Side-chain substitutions in a minibinder against dTDP-4-dehydrorhamnose 3,5-epimerase

The binder covers a patch of bacterial dTDP-4-dehydrorhamnose 3,5-epimerase made of β-strands and their neighboring loops. This surface offers aromatic rings, exposed backbone groups, and polar and charged side chains. A 91-residue minibinder meets it with its third and fourth helices. None of the binders here has been made or tested, and every structure and outcome is a computed prediction.

Target sequence: MIVDKSEIDGVLTVTPGIFEDYRGYYVETYNQHDYQAAGIAVPFVQDDISVSRRGVLRGLHGDAKTWKLISCLSGEIYLAVLDCRDCSPTKGAWQGFTISDRNRMQVLVPPGVANGHAILSERAIFHYKQSEYYDPGSQFTVKWNDPAHGIWWPLSDPILSQRDR

Starting binder sequence: MSYKERLRAKYEELRAAVRNGEDAGAVMDRYIEVAKGDADIYNVLVALKERFDENVAALKAAGRTEGMFRAPEIQRPLKALLTRLEEMLHG

Here is the predicted structure of the unmutated complex.
């Protein structure tokens, strides 16, 4: 298991180990003991997926209280994170990641860091573990193409929900 | 050298320019030229080069030319592009 820092304070990348043979591969996408030993001591309480087609963009969404561990279980996505924290040494910074079932990269996102993702494959399964049960009162949104943030996306005309427009 | 190997060689050239804080513009132009045979790589390079040229122009207009290629406005999109290219070249 490899855990690396990113350009944004407290945002980590996690690459789980795999066992691979002629049938395919096996991966532990979470193991509390191993993740805690690697410095990820977040008590995750809920897991969610969304399944979306090529060109869909969801986000950016953030939460004042919630940690997320983000994965792409199948397909390929582009994940962007934006540091919205008032007291962060990296406030206002963003970083883009390409996450797939080939690289199996996960991204740990602290409270106050917004995230959004775009589907690059025909279909993708976006997954995250979260440290809090859903609370709409602690959530916030950031427009995906707000020029004040300057986030680069590898697509120009995404399929959006009304909320994310 | 195979076409895929040429694309990977250009990826490494771009990666080095980004790591060293050098002017990646000419490297991207040459990569675009090589990538004409791969529509997916070509399109992502052209899109990023457009953003790169816009950001360079904006930094120049703001008088921020010293260390310009190390500026976050230049570095962040290039690093995001490299993650895309790495996946495309390993698939």
């Amino acid at each position: 298991m490899i855990v690396d820092k990113s350009e944004i304070d407290g945002v980590l990348t996690v690459t789980p180990g795999i066992f691979e043979d002629y049938r395919g591969y096996y991966v532990e996408t979470y193991n509390q003991h191993d993740y805690q030993a690697a410095g990820i001591a977040v008590p995750f309480v809920q897991d969610d997926i969304s399944v979306s087609r090529r060109g869909v963009l969801r986000g950016l969404h953030g939460d004042a209280k919630t940690w997320k561990l983000i994965s792409c279980l199948s397909g390929e996505i582009y994940l962007a994170v934006l540091d919205c924290r008032d007291c962060s040494p990296t406030k206002g910074a963003w970083q883009g990641f390409t996450i797939s079932d080939r690289n199996r990269m996960q991204v740990l996102v602290p409270p106050g860091v917004a995230n959004g993702h775009a589907i690059l494959s025909e279909r993708a399964i976006f997954h995250y573990k979260q440290s809090e049960y859903y609370d709409p009162g602690s959530q916030f949104t950031v427009k995906w193409n707000d020029p004040a943030h300057g986030i680069w996306w590898p697509l120009s005309d995404p399929i959006l929900s009304q909320r994310d427009r | 050298m195979s076409y895929k190997e040429r694309l990977r060689a250009k990826y490494e050239e771009l990666r080095a320019a980004v790591r060293n804080g050098e002017d990646a513009g000419a490297v991207m132009d040459r990569y675009i030229e090589v990538a004409k045979g791969d529509a997916d790589i070509y399109n992502v390079l052209v899109a990023l080069k457009e953003r790169f040229d816009e950001n360079v122009a904006a930094l120049k207009a703001a008088g921020r030319t010293e260390g310009m290629f190390r500026a976050p406005e230049i570095q962040r999109p290039l690093k995001a592009l490299l993650t895309r290219l790495e996946e495309m070249l390993h698939g």

At the start, the binder's helix 3 lies against the target loop around W152. Helix 4 runs across the strands, from the target's W94 past T98 toward R102. Each step changes the best design so far and is compared with it.

1. R76→W is not to be confused with the substitution here, R76→M, which by the model's reckoning gives a far weaker binder than the starting design. The binder's R76, on helix 4, rests against the target's A93 and W94 and hydrogen-bonds to the backbone of W94. Methionine is also long and flexible, but it cannot donate that bond. The variant has no reliable modelled placement on the target, so the loss of arginine's broad, polar tip is only a possible cause. R76 stays.

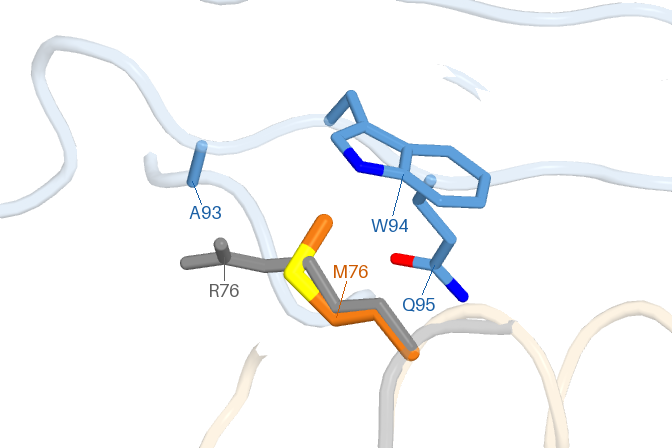
R76→M laid onto the earlier design's pose beside target A93, W94 and Q95, with the old side chain gray, the new one orange and the target's residues blue. Each close-up shows one of several predicted models, with close polar atoms joined by dashes; a bond that most other predictions lack is treated as absent in the text.

2. According to the prediction, E22→Q with E87→D makes the binder worse at holding the target. Binder position 22 sits in a loop and makes no lasting contact in either form. E87, on helix 4, lies against the target's T98 and N103, hydrogen-bonds to S100 and N103, and forms a salt bridge with R102. The shorter aspartate keeps those polar links but gives up the packing against N103. Elsewhere, binder V44 leaves target W152, and binder T83 loses a hydrogen bond to target T98. Shorter reach may shift the binder, though the paired substitutions leave the cause uncertain. Neither is kept.

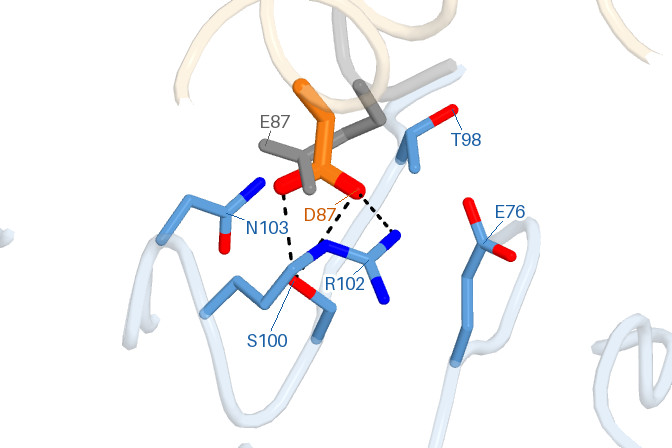
E87→D with target E76, T98, S100, R102 and N103.

3. The substitution E87→Q is predicted to underperform the best design so far by a wide margin. Glutamine has glutamate's length and can hydrogen-bond, but it has no charge to pair with the target's R102. The model finds no convincing way to seat this variant. Read with step 2, this suggests that both charge and reach matter here, even with the target's negative E76 nearby. E87 stays.

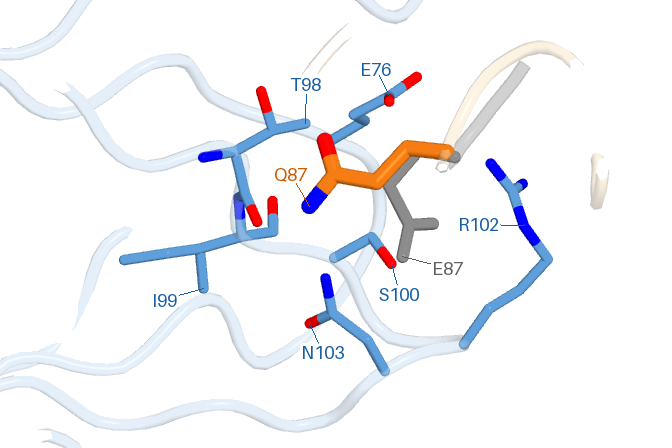
E87→Q laid onto the earlier design's pose, among target E76, T98, S100, R102 and N103.

4. The R76→H variant's affinity is estimated to be far lower than that of the best design so far. Histidine is shorter than arginine and may be unable to cover the target's A93 and W94 in the same way. There is no trustworthy bound structure in which to check that idea, and the starting design stands.

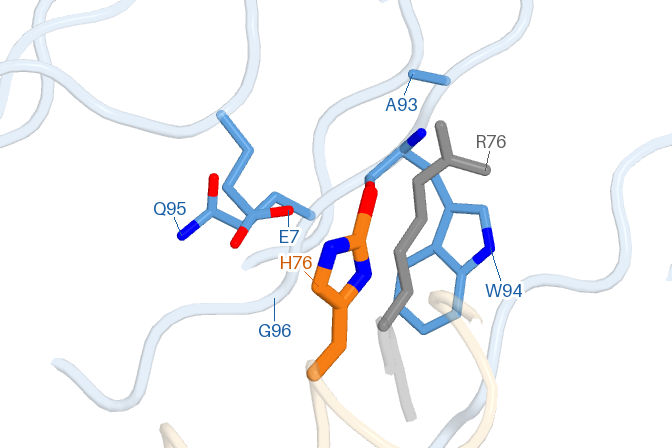
R76→H with target E7, A93, W94, Q95 and G96.

5. The variant with L81→G and G91→R is, by the model's reckoning, a stronger binder than the best design so far. Binder position 81, on helix 4, only grazes the target's W152 as either leucine or glycine. At the binder's C-terminus, G91 hardly reaches the target's R102, whereas R91 forms a salt bridge with target E76 while sitting near R102's like charge. Binder R76 loses its hydrogen bond to target W94, and binder T83 loses its bonds to target T98. The new salt bridge is a tempting explanation, but this step cannot divide the credit. Both substitutions are carried forward.

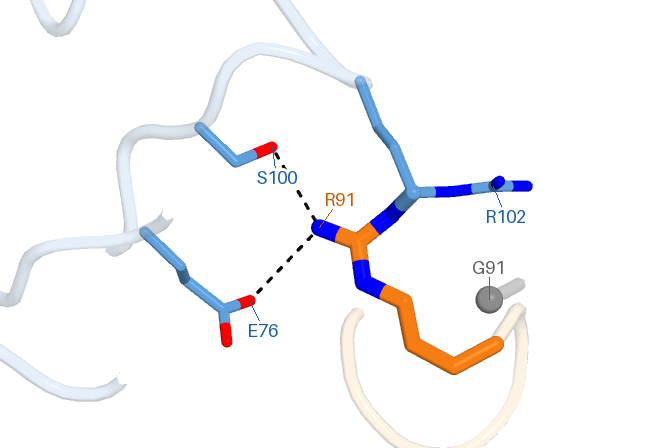
G91→R with target E76, S100 and R102.

6. Together, R84→V and E87→S are predicted to make the binder far worse at holding the target. Before the change, binder R84 on helix 4 pairs with target E76 and leans on L120, while binder E87 lies against target T98 and N103 and hydrogen-bonds to N103. Valine and serine are short and uncharged, so they probably cannot maintain this network, and the variant cannot be placed with confidence. Each substitution's share of the loss is unknown, and both are dropped.

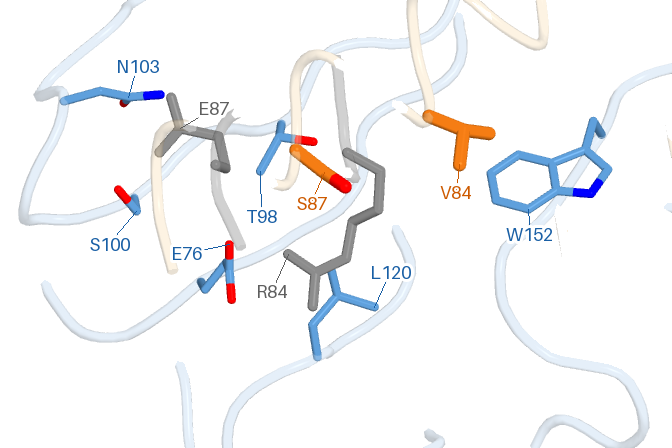
R84→V and E87→S with target E76, T98, S100, N103, L120 and W152.

7. Set against the best design so far, G81→N is computed to underperform it badly. The binder's glycine only brushes the target's W152, and the asparagine variant has no dependable bound arrangement. Size alone is an unlikely cause, since the starting design accommodates leucine here. A polar amide may suit this spot poorly, but the contacts do not settle the matter. G81 stays.

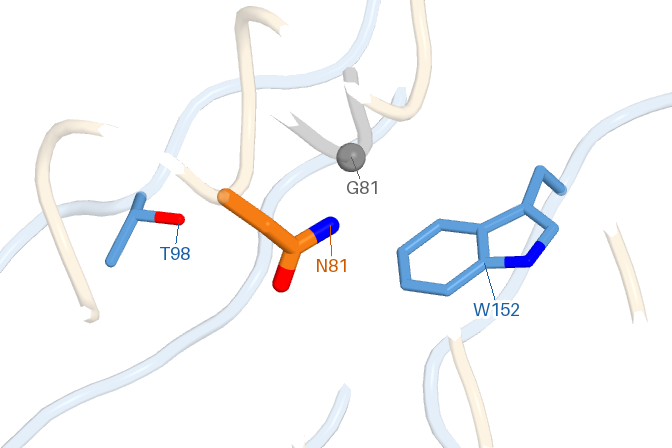
G81→N with target T98 and W152.

8. With R91→A, the estimated affinity is close to that of the best design so far. Alanine gives up the salt bridge to the target's E76 and also removes the positive charge beside its R102. Binder E87 loses its hold on target N103 as well. Either the attraction and repulsion at position 91 roughly cancel, or neither matters much. This weakens the salt-bridge explanation for step 5 and points indirectly toward L81→G. R91 is retained.

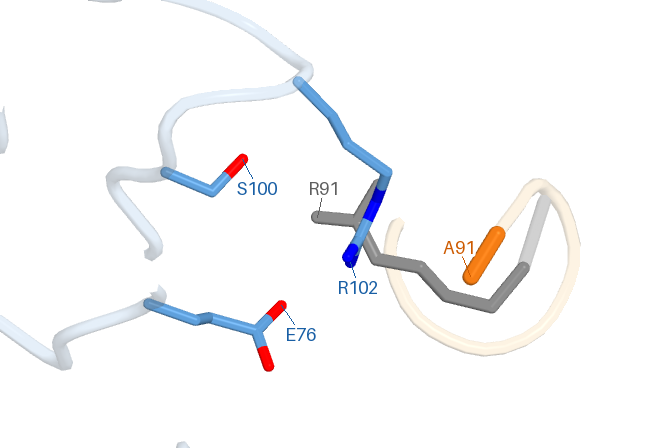
R91→A with target E76, S100 and R102.

9. The model rates the variant with R76→W and H90→D about as good a binder as the best design so far. Tryptophan covers the target's A93 and W94 as arginine does, and binder position 90, on helix 4, has no stable contact either way. Binder A80 gains contact with target G96, and binder T83 regains its hydrogen bonds to target T98. Against that, binder V44 and E87 lose packing on target W152 and N103, respectively. Position 76 may need a long side chain with a broad, flat end, which methionine and histidine do not provide, although those were tried in the starting design. Neither substitution is kept.

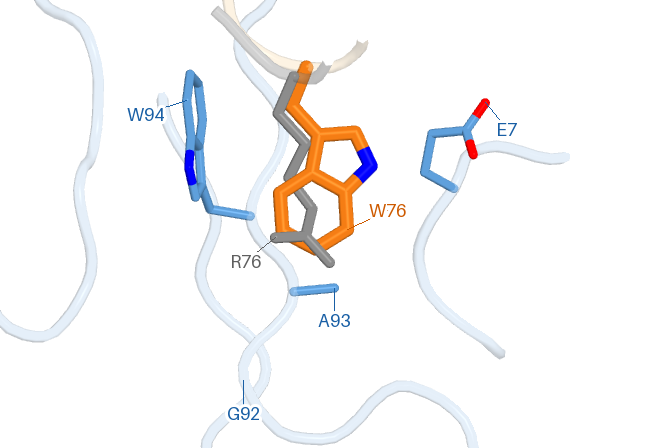
R76→W with target E7, G92, A93 and W94.

10. According to the prediction, R51→V makes the binder far worse at holding the target. From helix 3, the binder's R51 hydrogen-bonds to the backbone of the target's G150 and I151 and lies along W152. Valine still touches W152 but cannot form those bonds, and its β-branched shape is less comfortable in a helix. Either effect could contribute. R51 stays.

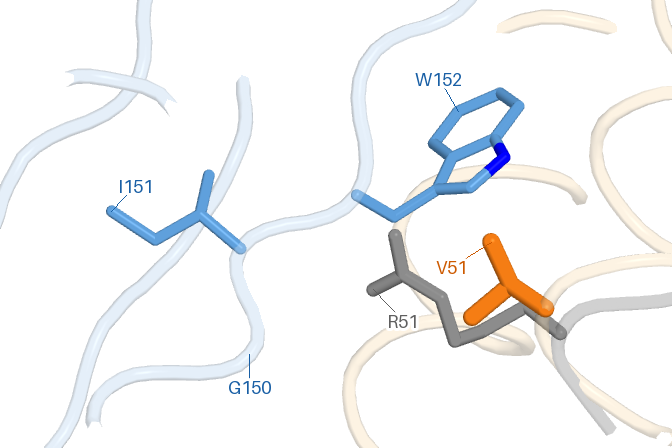
R51→V with target G150, I151 and W152.

11. The substitution V44→F is expected to fall far short of the best design so far. The binder's V44, on helix 3, sits against the target's W152. Phenylalanine is also hydrophobic but much larger, and the model cannot settle on a placement for the variant. A reasonable inference is that the ring does not fit the space beside W152. V44 stays.

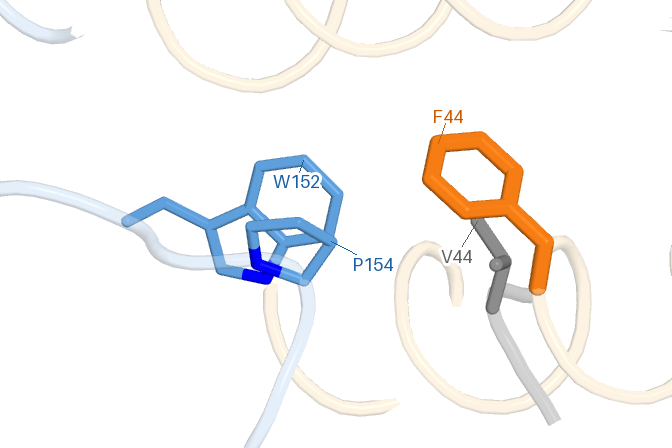
V44→F with target W152 and P154.

12. The A47→L variant's affinity is estimated to be far higher than that of the best design so far. Alanine at this helix 3 position scarcely reaches the target's W152, while leucine extends to P154 and L155 farther along the same loop. Helix 4 gains contacts too: binder A80 meets target G96, and both T83 and the backbone of R84 hydrogen-bond to target T98. Binder R91 no longer sits close to the charge of target R102. Leucine probably buries a nonpolar patch that alanine leaves open, helping the whole binder settle. L47 is carried forward.

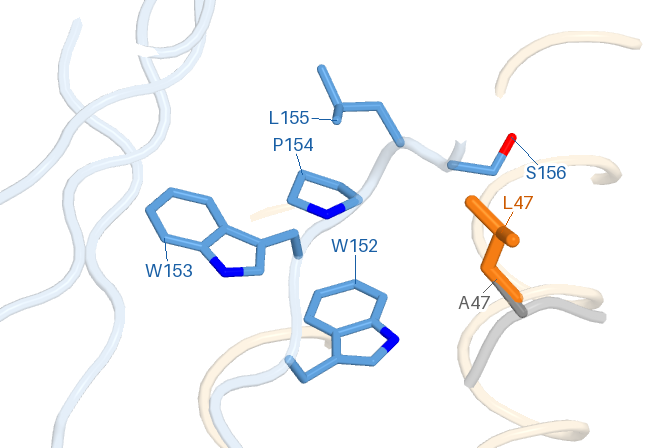
A47→L with target W152, W153, P154, L155 and S156.

13. R30→A with H90→N gives, by the model's reckoning, about as good a binder as the best design so far. Binder position 30, on helix 2, has no persistent target contact before or after. The binder's H90 only skims the target's R102, and asparagine loses that touch. Little changes at the interface, and neither substitution is kept.

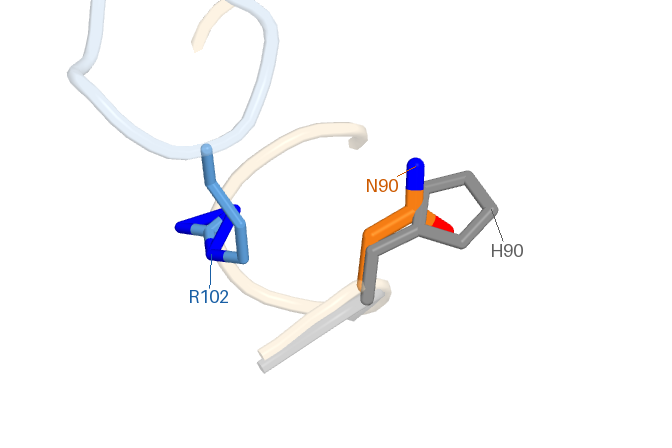
H90→N with target R102.

14. H90→N alone is predicted to leave the binder no better or worse at holding the target. The faint contact with the target's R102 again disappears without evident cost. This suggests that the two substitutions in step 13 are each roughly neutral, with no hidden gain offsetting a loss. H90 stays.

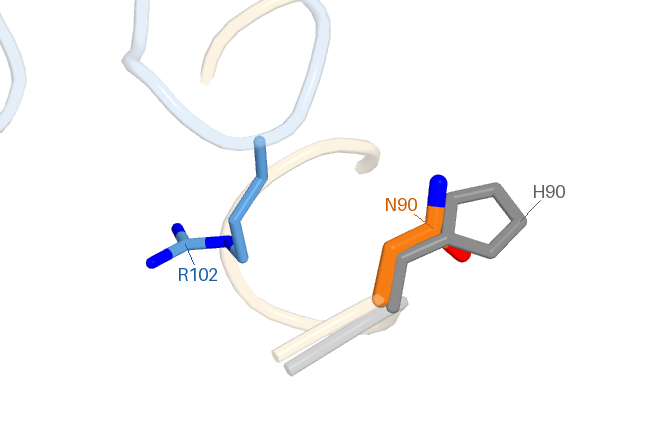
H90→N beside the target's R102.

15. In predicted standing, R51→L roughly matches the best design so far. Leucine keeps contact with the target's W152 but loses the backbone hydrogen bonds to G150 and I151. Binder R84 gains contact with target W152, while the links to target G96 and T98 gained in step 12 disappear. The bonds from position 51 are therefore dispensable in this design. Leucine may do better than valine because it is longer and suits a helix, or because binder L47, absent in step 10, now also holds this loop. R51 is retained.

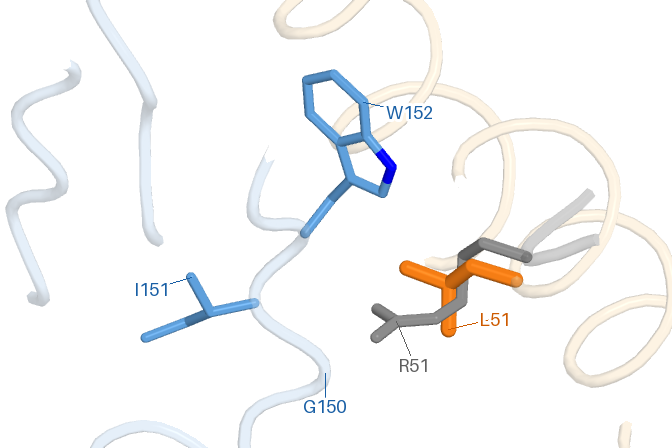
R51→L with target G150, I151 and W152.

16. With T83→K and R91→L, affinity is estimated to be close to that of the best design so far. On helix 4, lysine trades threonine's hydrogen bond to the target's T98 for glancing contact with T98 and M105. Leucine at binder position 91 loses a slight touch on target R102. Binder R84 also loses its backbone bond to target T98 and its contact with P154, and binder E87 loses its bond to target S100. The contacts do not explain why these losses cost so little. Neither substitution is kept.

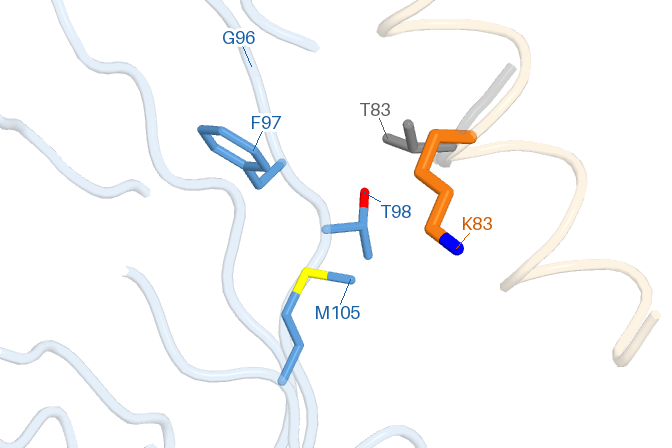
T83→K with target G96, F97, T98 and M105.

The best design overall is the one from step 12, carrying A47→L, L81→G and G91→R. It is predicted to bind far better than the starting design, and its interface is modelled with confidence.

Final binder sequence: MSYKERLRAKYEELRAAVRNGEDAGAVMDRYIEVAKGDADIYNVLVLLKERFDENVAALKAAGRTEGMFRAPEIQRPLKAGLTRLEEMLHR

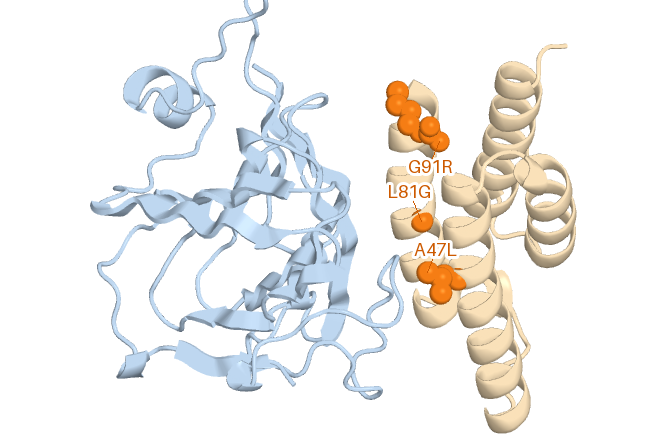
The whole final complex, with the target pale blue, the binder pale orange and the side chains that differ from the start as orange spheres.

The predictions favor a binder that fits nonpolar surface closely around the target's W152 and W94. Binder V44, L48, R51, P77 and A80 surround W152, with P77 and A80 also meeting W94, and leucine at 47 extends the coverage to target P154 and L155. Binder position 51 suits arginine, or leucine when L47 is present. Position 76 suits a long, flat-ended side chain, arginine or apparently tryptophan.

On the polar part of the site, the predictions favor glutamate at binder position 87, facing target S100, R102 and N103. The best design also pairs binder R84 with target E76 and binder K79 with target E7, though neither is varied alone. Binder positions 30, 83, 90 and 91 appear tolerant of the changes tried. The choices to avoid are a bulky ring at 44, valine at 51, methionine or histidine at 76, asparagine in place of glycine at 81, and an uncharged or, less certainly, shorter side chain at 87.